Interviewer: The target is a bacterial N-acetylmuramidase domain-containing protein.

Target sequence: METVMNRIVSPQAWKDLADRLGVDEACLKAVAEVESSGGGFMRPPSQLPKVLFEGHVFHRQTQGRFDASHPELSYPHWDRSKYSGSVAGEWKRLDAACALDRGAAFASASWGAFQIMGFNFAMCGFDDIEAFVAAHKQSAEAQLAAFSSFIRRPGLLDALRNKDWKGFAAAYNGLGFAKNSYDTKLATAYLRFGGRSP

Starting minibinder: DIFDELEERMHEQLQKLSDEELDRLYEEMMGGGDYPLYSSILAALRGPVEDRLPEDALENLFMGFFFRYRRERAARQ

Backbone model:
Amino acid sequence: METVMNRIVSPQAWKDLADRLGVDEACLKAVAEVESSGGGFMRPPSQLPKVLFEGHVFHRQTQGRFDASHPELSYPHWDRSKYSGSVAGEWKRLDAACALDRGAAFASASWGAFQIMGFNFAMCGFDDIEAFVAAHKQSAEAQLAAFSSFIRRPGLLDALRNKDWKGFAAAYNGLGFAKNSYDTKLATAYLRFGGRSP
Amino acid sequence: DIFDELEERMHEQLQKLSDEELDRLYEEMMGGGDYPLYSSILAALRGPVEDRLPEDALENLFMGFFFRYRRERAARQ
């Protein structure tokens, strides 16, 4: 309860990161806004990070081993109807998947303020997915550090520096991203956080 | 490291493409139905180094690299 401030990225931390990366602060805030409405944790009294469990990713991570036995957790194609509608419900889905294959389950969820998929743990600088998860449970600043490492990979940081919202969305969300308007949402959020039009 | 090696291999794959092929790859990635060129490139990138990086992560890495490459190539004209 006294640690609520550890769950919020400070204004100075945003500025410091933007300076280190050579990007507009508004770009970083825009990503967090679109991904999680700006917050990486469930509301108190919960201490858990925001998650979204992706059953179609779990299917790929487990090569379909659980499709027949657990069709609510593992299925070959994206299916909007499988989402629970709340972060608490998504934790229940994730916990159930962890009972089947913990590593694959963690890999198949998106985590925290920036909704980084667990399968990207190495690009965030972690040796294993358990370390990635521990960092996302630890604090908002640990989530920010993971994001900082993640976007240093080819294309992501470059896209933010150039305000290439389509390029960023493709690299961040994968094939077919344009159909979900993610790039437009980023551009709009960027302007709302005080970004400058070209 | 594995990321430096992957960047070199990605560059090798993309520099072989004509401007028309690059435009087609862009269209495939923007949701243009079948993606035979994208799939072919990913298959060529898979190898011993792919065993150390999940397939989904390799796809995300390539997407970022491609958009940067495309921008840089256009700027040289």

Designer: Every structure and every effect on binding here is computed rather than measured.

Interviewer: Is predicted binding worse or better with L61F in the binder?

Designer: Neither; about the same. Leucine and phenylalanine at this helix 4 position both rest against the target's M123, R153 and P154. The larger ring finds no new partner, and the starting design remains the running best.

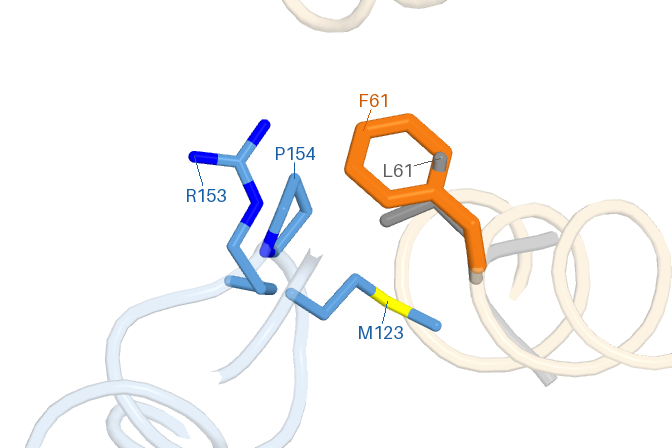
Binder change L61F beside target M123, R153 and P154, with the old side chain gray, the new one orange and target residues blue. These views use one predicted model apiece and draw its polar contacts as dashes; the description keeps to bonds found in a majority of the models.

Interviewer: Is the target predicted to be bound less tightly after M30V+R68K?

Designer: No, more tightly. In helix 2, valine keeps methionine's contact with target F177 and adds K166. In helix 4, lysine stays against target P154 but trades D158 for G155. Elsewhere, binder P54 meets target F119, and binder E59 hydrogen-bonds to target L175's backbone. Neither change can claim the credit alone, and both enter the running best.

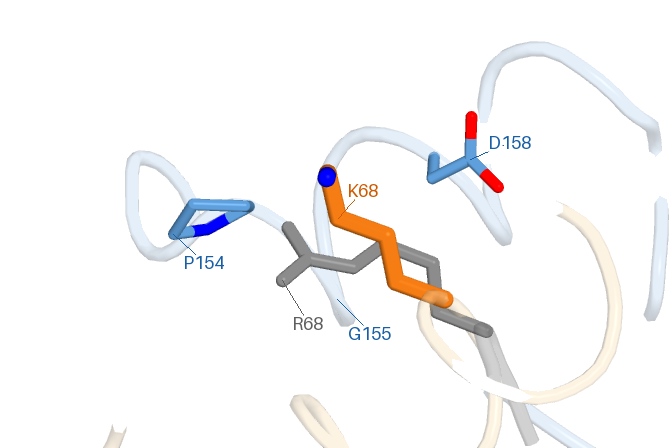
Binder change R68K with target P154, G155 and D158.

Interviewer: Is E7A+R71V bad news for predicted binding?

Designer: Yes, very bad news. Binder E7, in helix 1, forms a salt bridge with target R153, while binder R71, in helix 4, forms one with D158 and touches N162. Alanine and valine cannot pair with charges, which may explain why no reliable bound arrangement emerges. Both are dropped.

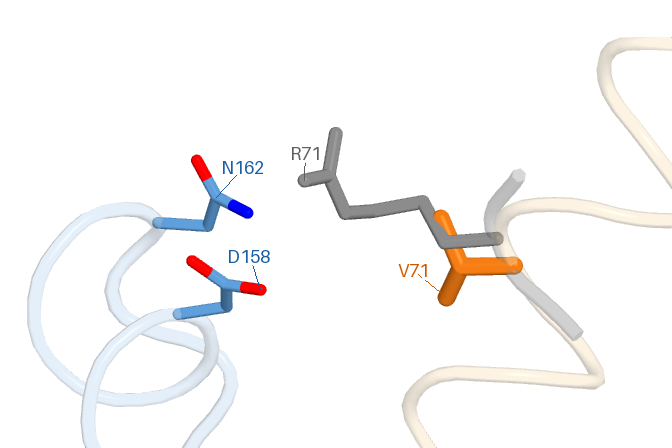
Binder change R71V with target D158 and N162.

Interviewer: With D56V+N60D, would the modelled complex be more or less stable?

Designer: Much less stable, with no dependable placement of the binder. In helix 4, D56 pairs with target R60 and lies against F119, while N60 hydrogen-bonds to target N120. Valine removes a charge pair, and aspartate puts a charge where a neutral amide was. Either could be responsible, and neither stays.

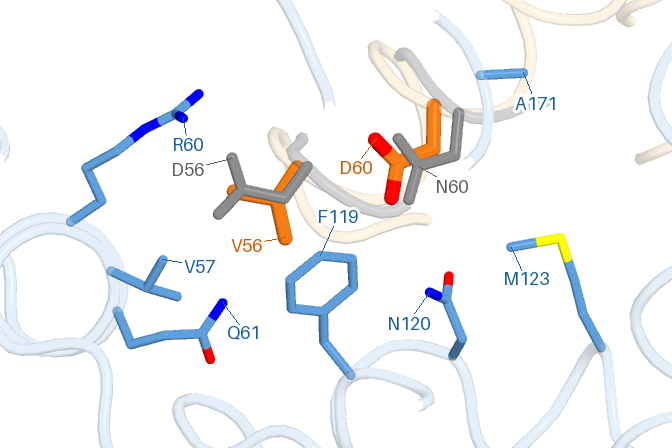
Binder changes N60D and D56V with target V57, R60, Q61, F119, N120, M123 and A171.

Interviewer: Your verdict on F3W+D56N: a predicted help, a hindrance, or neither?

Designer: A large hindrance. Binder F3, in helix 1, nestles against target A122, M123 and R153, whereas the bulkier tryptophan finds no lasting contact. Asparagine resembles aspartate but lacks its charge, and only grazes target R60 and F119. Binder P54 and E59 also lose their contacts. The pair is discarded.

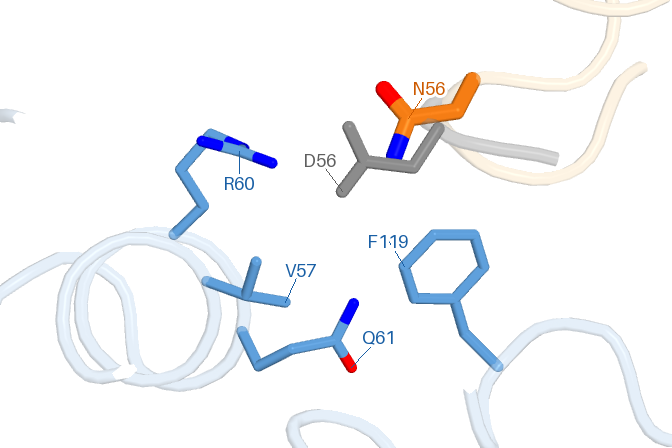
Binder change D56N with target V57, R60, Q61 and F119.

Interviewer: Does predicted binding get worse or better with G64I+F67L?

Designer: Better. Both sit in helix 4. Glycine hardly reaches the target, but isoleucine settles against F150, R153, G155 and L156, plausibly filling empty space with a nonpolar side chain. Leucine keeps phenylalanine's contact with target G167 and exchanges A170 for G155. Binder Y26 gains a hydrogen bond to target D164, though binder E59 leaves L175. The two changes join the running best, their separate contributions unknown.

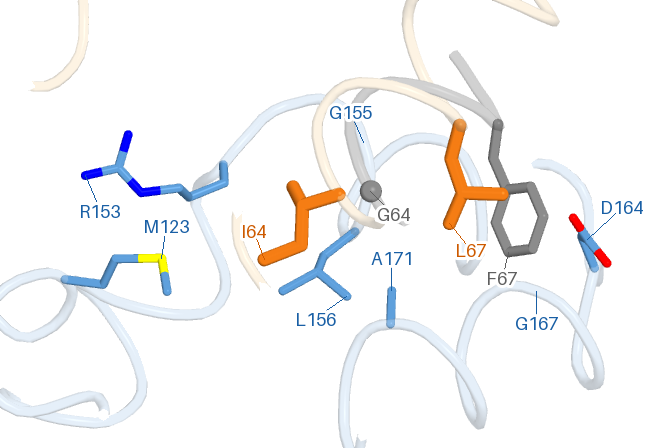
Binder changes F67L and G64I with target M123, R153, G155, L156, D164, G167 and A171.

Interviewer: Should we expect the target to be bound less tightly after E7L+Y26M?

Designer: Yes, far less tightly, and no convincing complex forms. Binder E7 now only brushes target R153, whereas Y26, in helix 2, hydrogen-bonds to D164 and touches G167. Methionine lacks the hydroxyl for that bond, a plausible cause, although leucine also removes a charge near R153. Neither is kept.

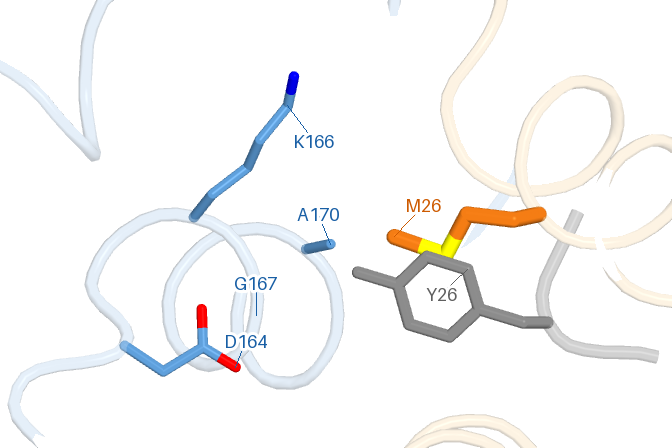
Binder change Y26M with target D164, K166, G167 and A170.

Interviewer: Do the predictions make Y38I+A57E bad news for binding?

Designer: Yes, bad news. In helix 3, tyrosine leans on target L175, which the shorter isoleucine scarcely reaches. In helix 4, glutamate keeps alanine's contact with target F119 and adds M123, bringing a charge beside nonpolar side chains. Either may cost more than binder M29 gains by meeting target A170 and A171. The running best stands.

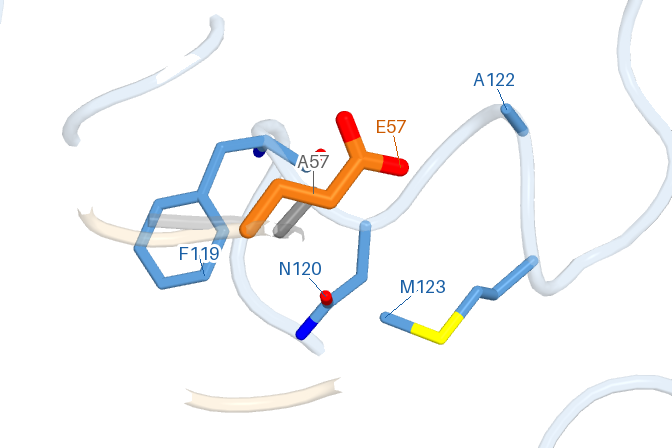
Binder change A57E with target F119, N120, A122 and M123.

Interviewer: If F3M+A57K went in, would the computed complex be more or less stable?

Designer: Far less stable. Methionine fails to hold the target patch of A122, M123 and R153 that phenylalanine covers, and lysine only skims F119. Binder D56 also loses its hydrogen bond to target Q61. Both replacements tried for binder F3 lose its contacts, suggesting that its ring fits well, but each comes with another change. These two are set aside.

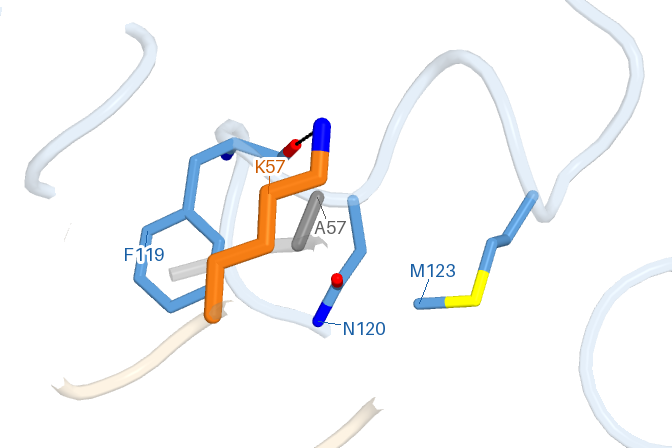
Binder change A57K with target F119, N120 and M123.

Interviewer: Is N60T a help, a hindrance, or neither for predicted binding?

Designer: A help, and it enters the running best. The binder's asparagine, at this stage hydrogen-bonded to the backbone of target A171, gives way to a threonine tucked against N120, M123 and F150. Its compact, branched side chain carries a methyl group that probably suits these partly nonpolar surroundings, enough to outweigh the lost hydrogen bond.

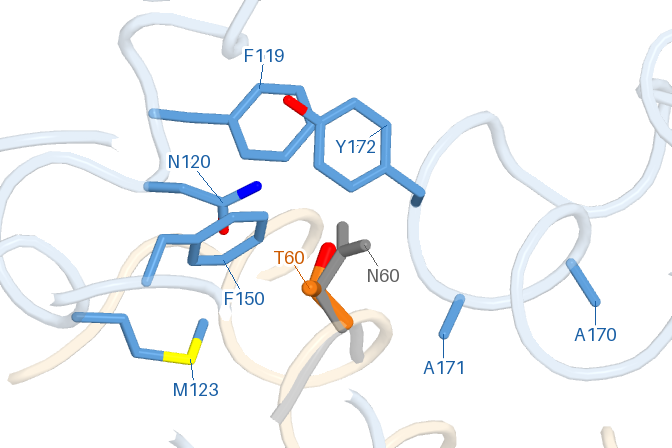
Binder change N60T with target F119, N120, M123, F150, A170, A171 and Y172.

Interviewer: Is modelled binding worse or better with H11T?

Designer: Neither; essentially unchanged. This helix 1 position has no persistent contact with the target as histidine or threonine, so there seems little to gain or lose. H11 stays.

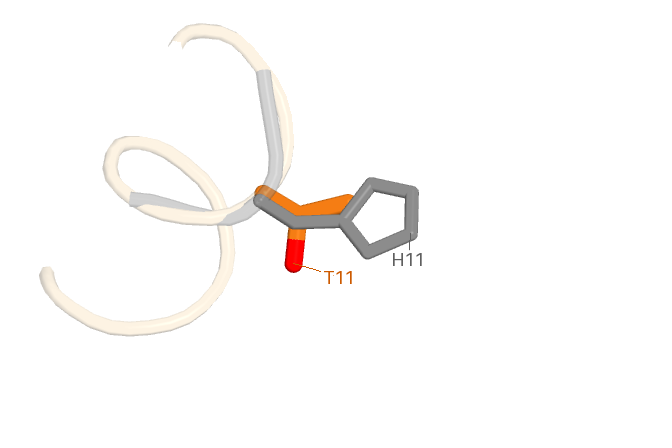
Binder change H11T, with no target residue close enough to draw.

Interviewer: Will the target be held less tightly in the model after P54S+L61F?

Designer: No, about equally tightly. In the binder's loop, proline and serine both just brush target Q61 and F119. At binder position 61, phenylalanine touches target M123 as leucine does, so the ring again adds no partner. Neither change is carried forward.

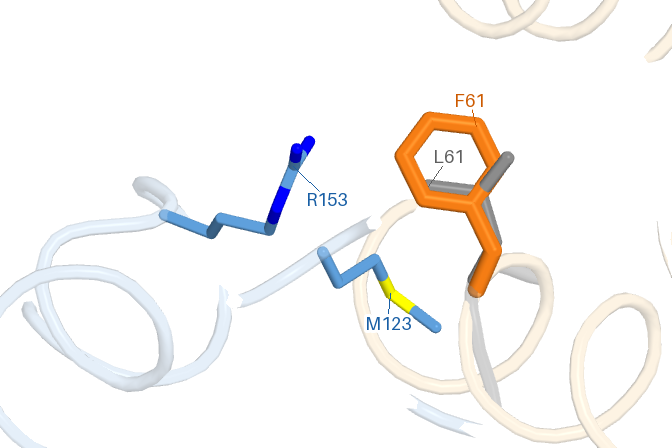
Binder change L61F with target M123 and R153.

Interviewer: Would you expect Y26K+T60N to be bad news for binding?

Designer: Yes, the prediction is much worse. Lysine could in principle pair with target D164, but it makes no stable contact, and tyrosine's hydrogen bond is gone. Asparagine hovers near target N120, M123, F150 and their neighbors without threonine's close fit. Undoing an earlier gain probably explains some of the drop, and lysine may add to it. Both are rejected.

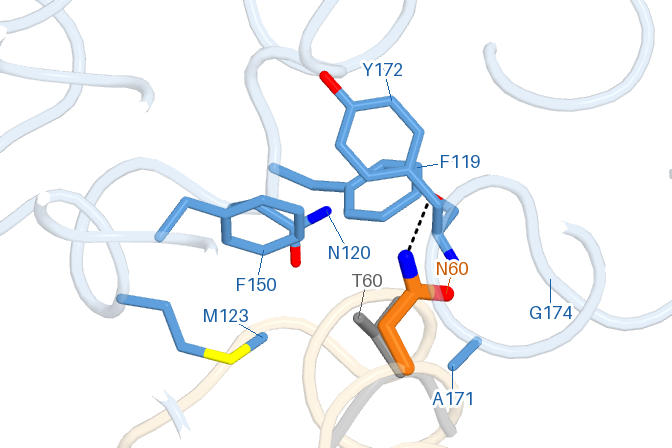
Binder change T60N with target F119, N120, M123, F150, A171, Y172 and G174.

Interviewer: With I64K+L67A, is the predicted complex more or less stable?

Designer: Much less stable, with no trustworthy bound position. Binder I64 sits against target R153, G155 and L156, and binder L67 against G155 and G167. Lysine would bring a positive charge near R153 and nonpolar L156, while alanine would probably leave a gap. I64 and L67 remain.

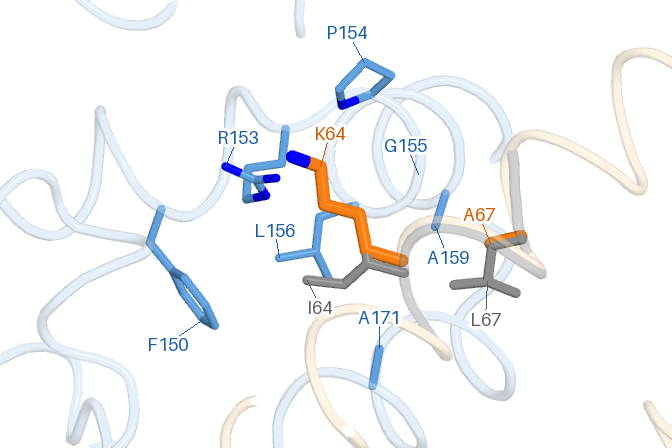
Binder changes I64K and L67A, laid onto the earlier design's pose, with target F150, R153, P154, G155, L156, A159 and A171.

Interviewer: And your verdict on A57M for predicted binding: help, hindrance, or neither?

Designer: A hindrance. Methionine touches target M123 instead of F119. Elsewhere, binder Y38 loses target L175, T60 loses N120, and I64 loses G155, though binder E59 regains L175. Acidic, basic and nonpolar replacements for A57 all appear in poorer designs, so size may be the trouble, although only methionine is tested alone. Alanine stays.

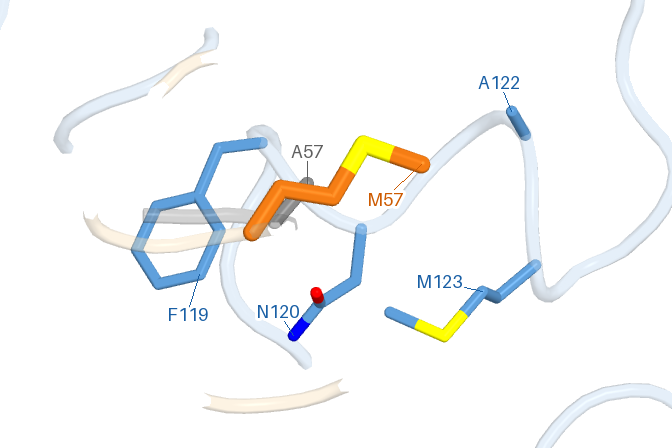
Binder change A57M with target F119, N120, A122 and M123.

Interviewer: Which design comes out best overall?

Designer: The one carrying M30V+N60T+G64I+F67L+R68K. It is predicted to bind far better than the start, with a confidently modelled interface.

Final sequence: DIFDELEERMHEQLQKLSDEELDRLYEEMVGGGDYPLYSSILAALRGPVEDRLPEDALETLFMIFFLKYRRERAARQ

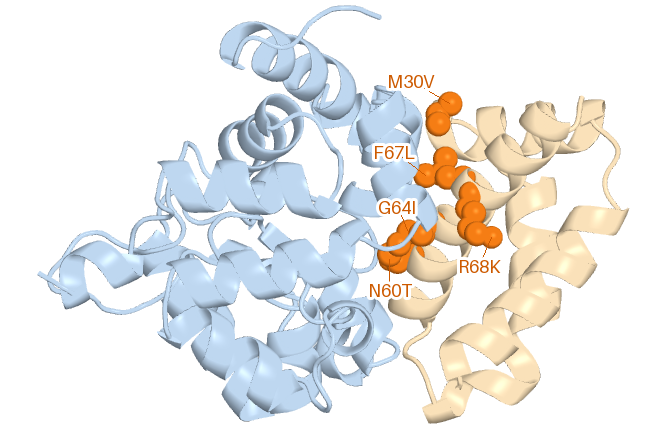
The whole final complex, with the target pale blue, the binder pale orange and side chains that differ from the start as orange spheres.

Interviewer: What does this target want from a binder?

Designer: The predictions favor a close-fitting, mostly nonpolar face on helix 4: small A57 against target F119, compact T60 against N120, M123 and F150, and aliphatic I64 and L67 around G155. Binder position 61 accepts leucine or phenylalanine against target M123, while binder M63, K68 and R71 meet target A170, P154 and D158, respectively.

Beyond that face, they favor binder F3's ring on target A122 and M123, binder M29, Y35 and Y38 around L175, and binder V30 against K166 and F177. The polar pairings to preserve are binder D56 with target R60 and Q61, binder E7 with R153, and binder Y26 with D164.

They disfavor enlarging binder A57, replacing F3, putting charges at binder positions 60 or 64, and stripping the charge from E7, D56 or R71 or the hydroxyl from Y26. Most of those warnings come from paired changes, so the firmest single-position lessons are threonine over asparagine at 60 and alanine over methionine at 57.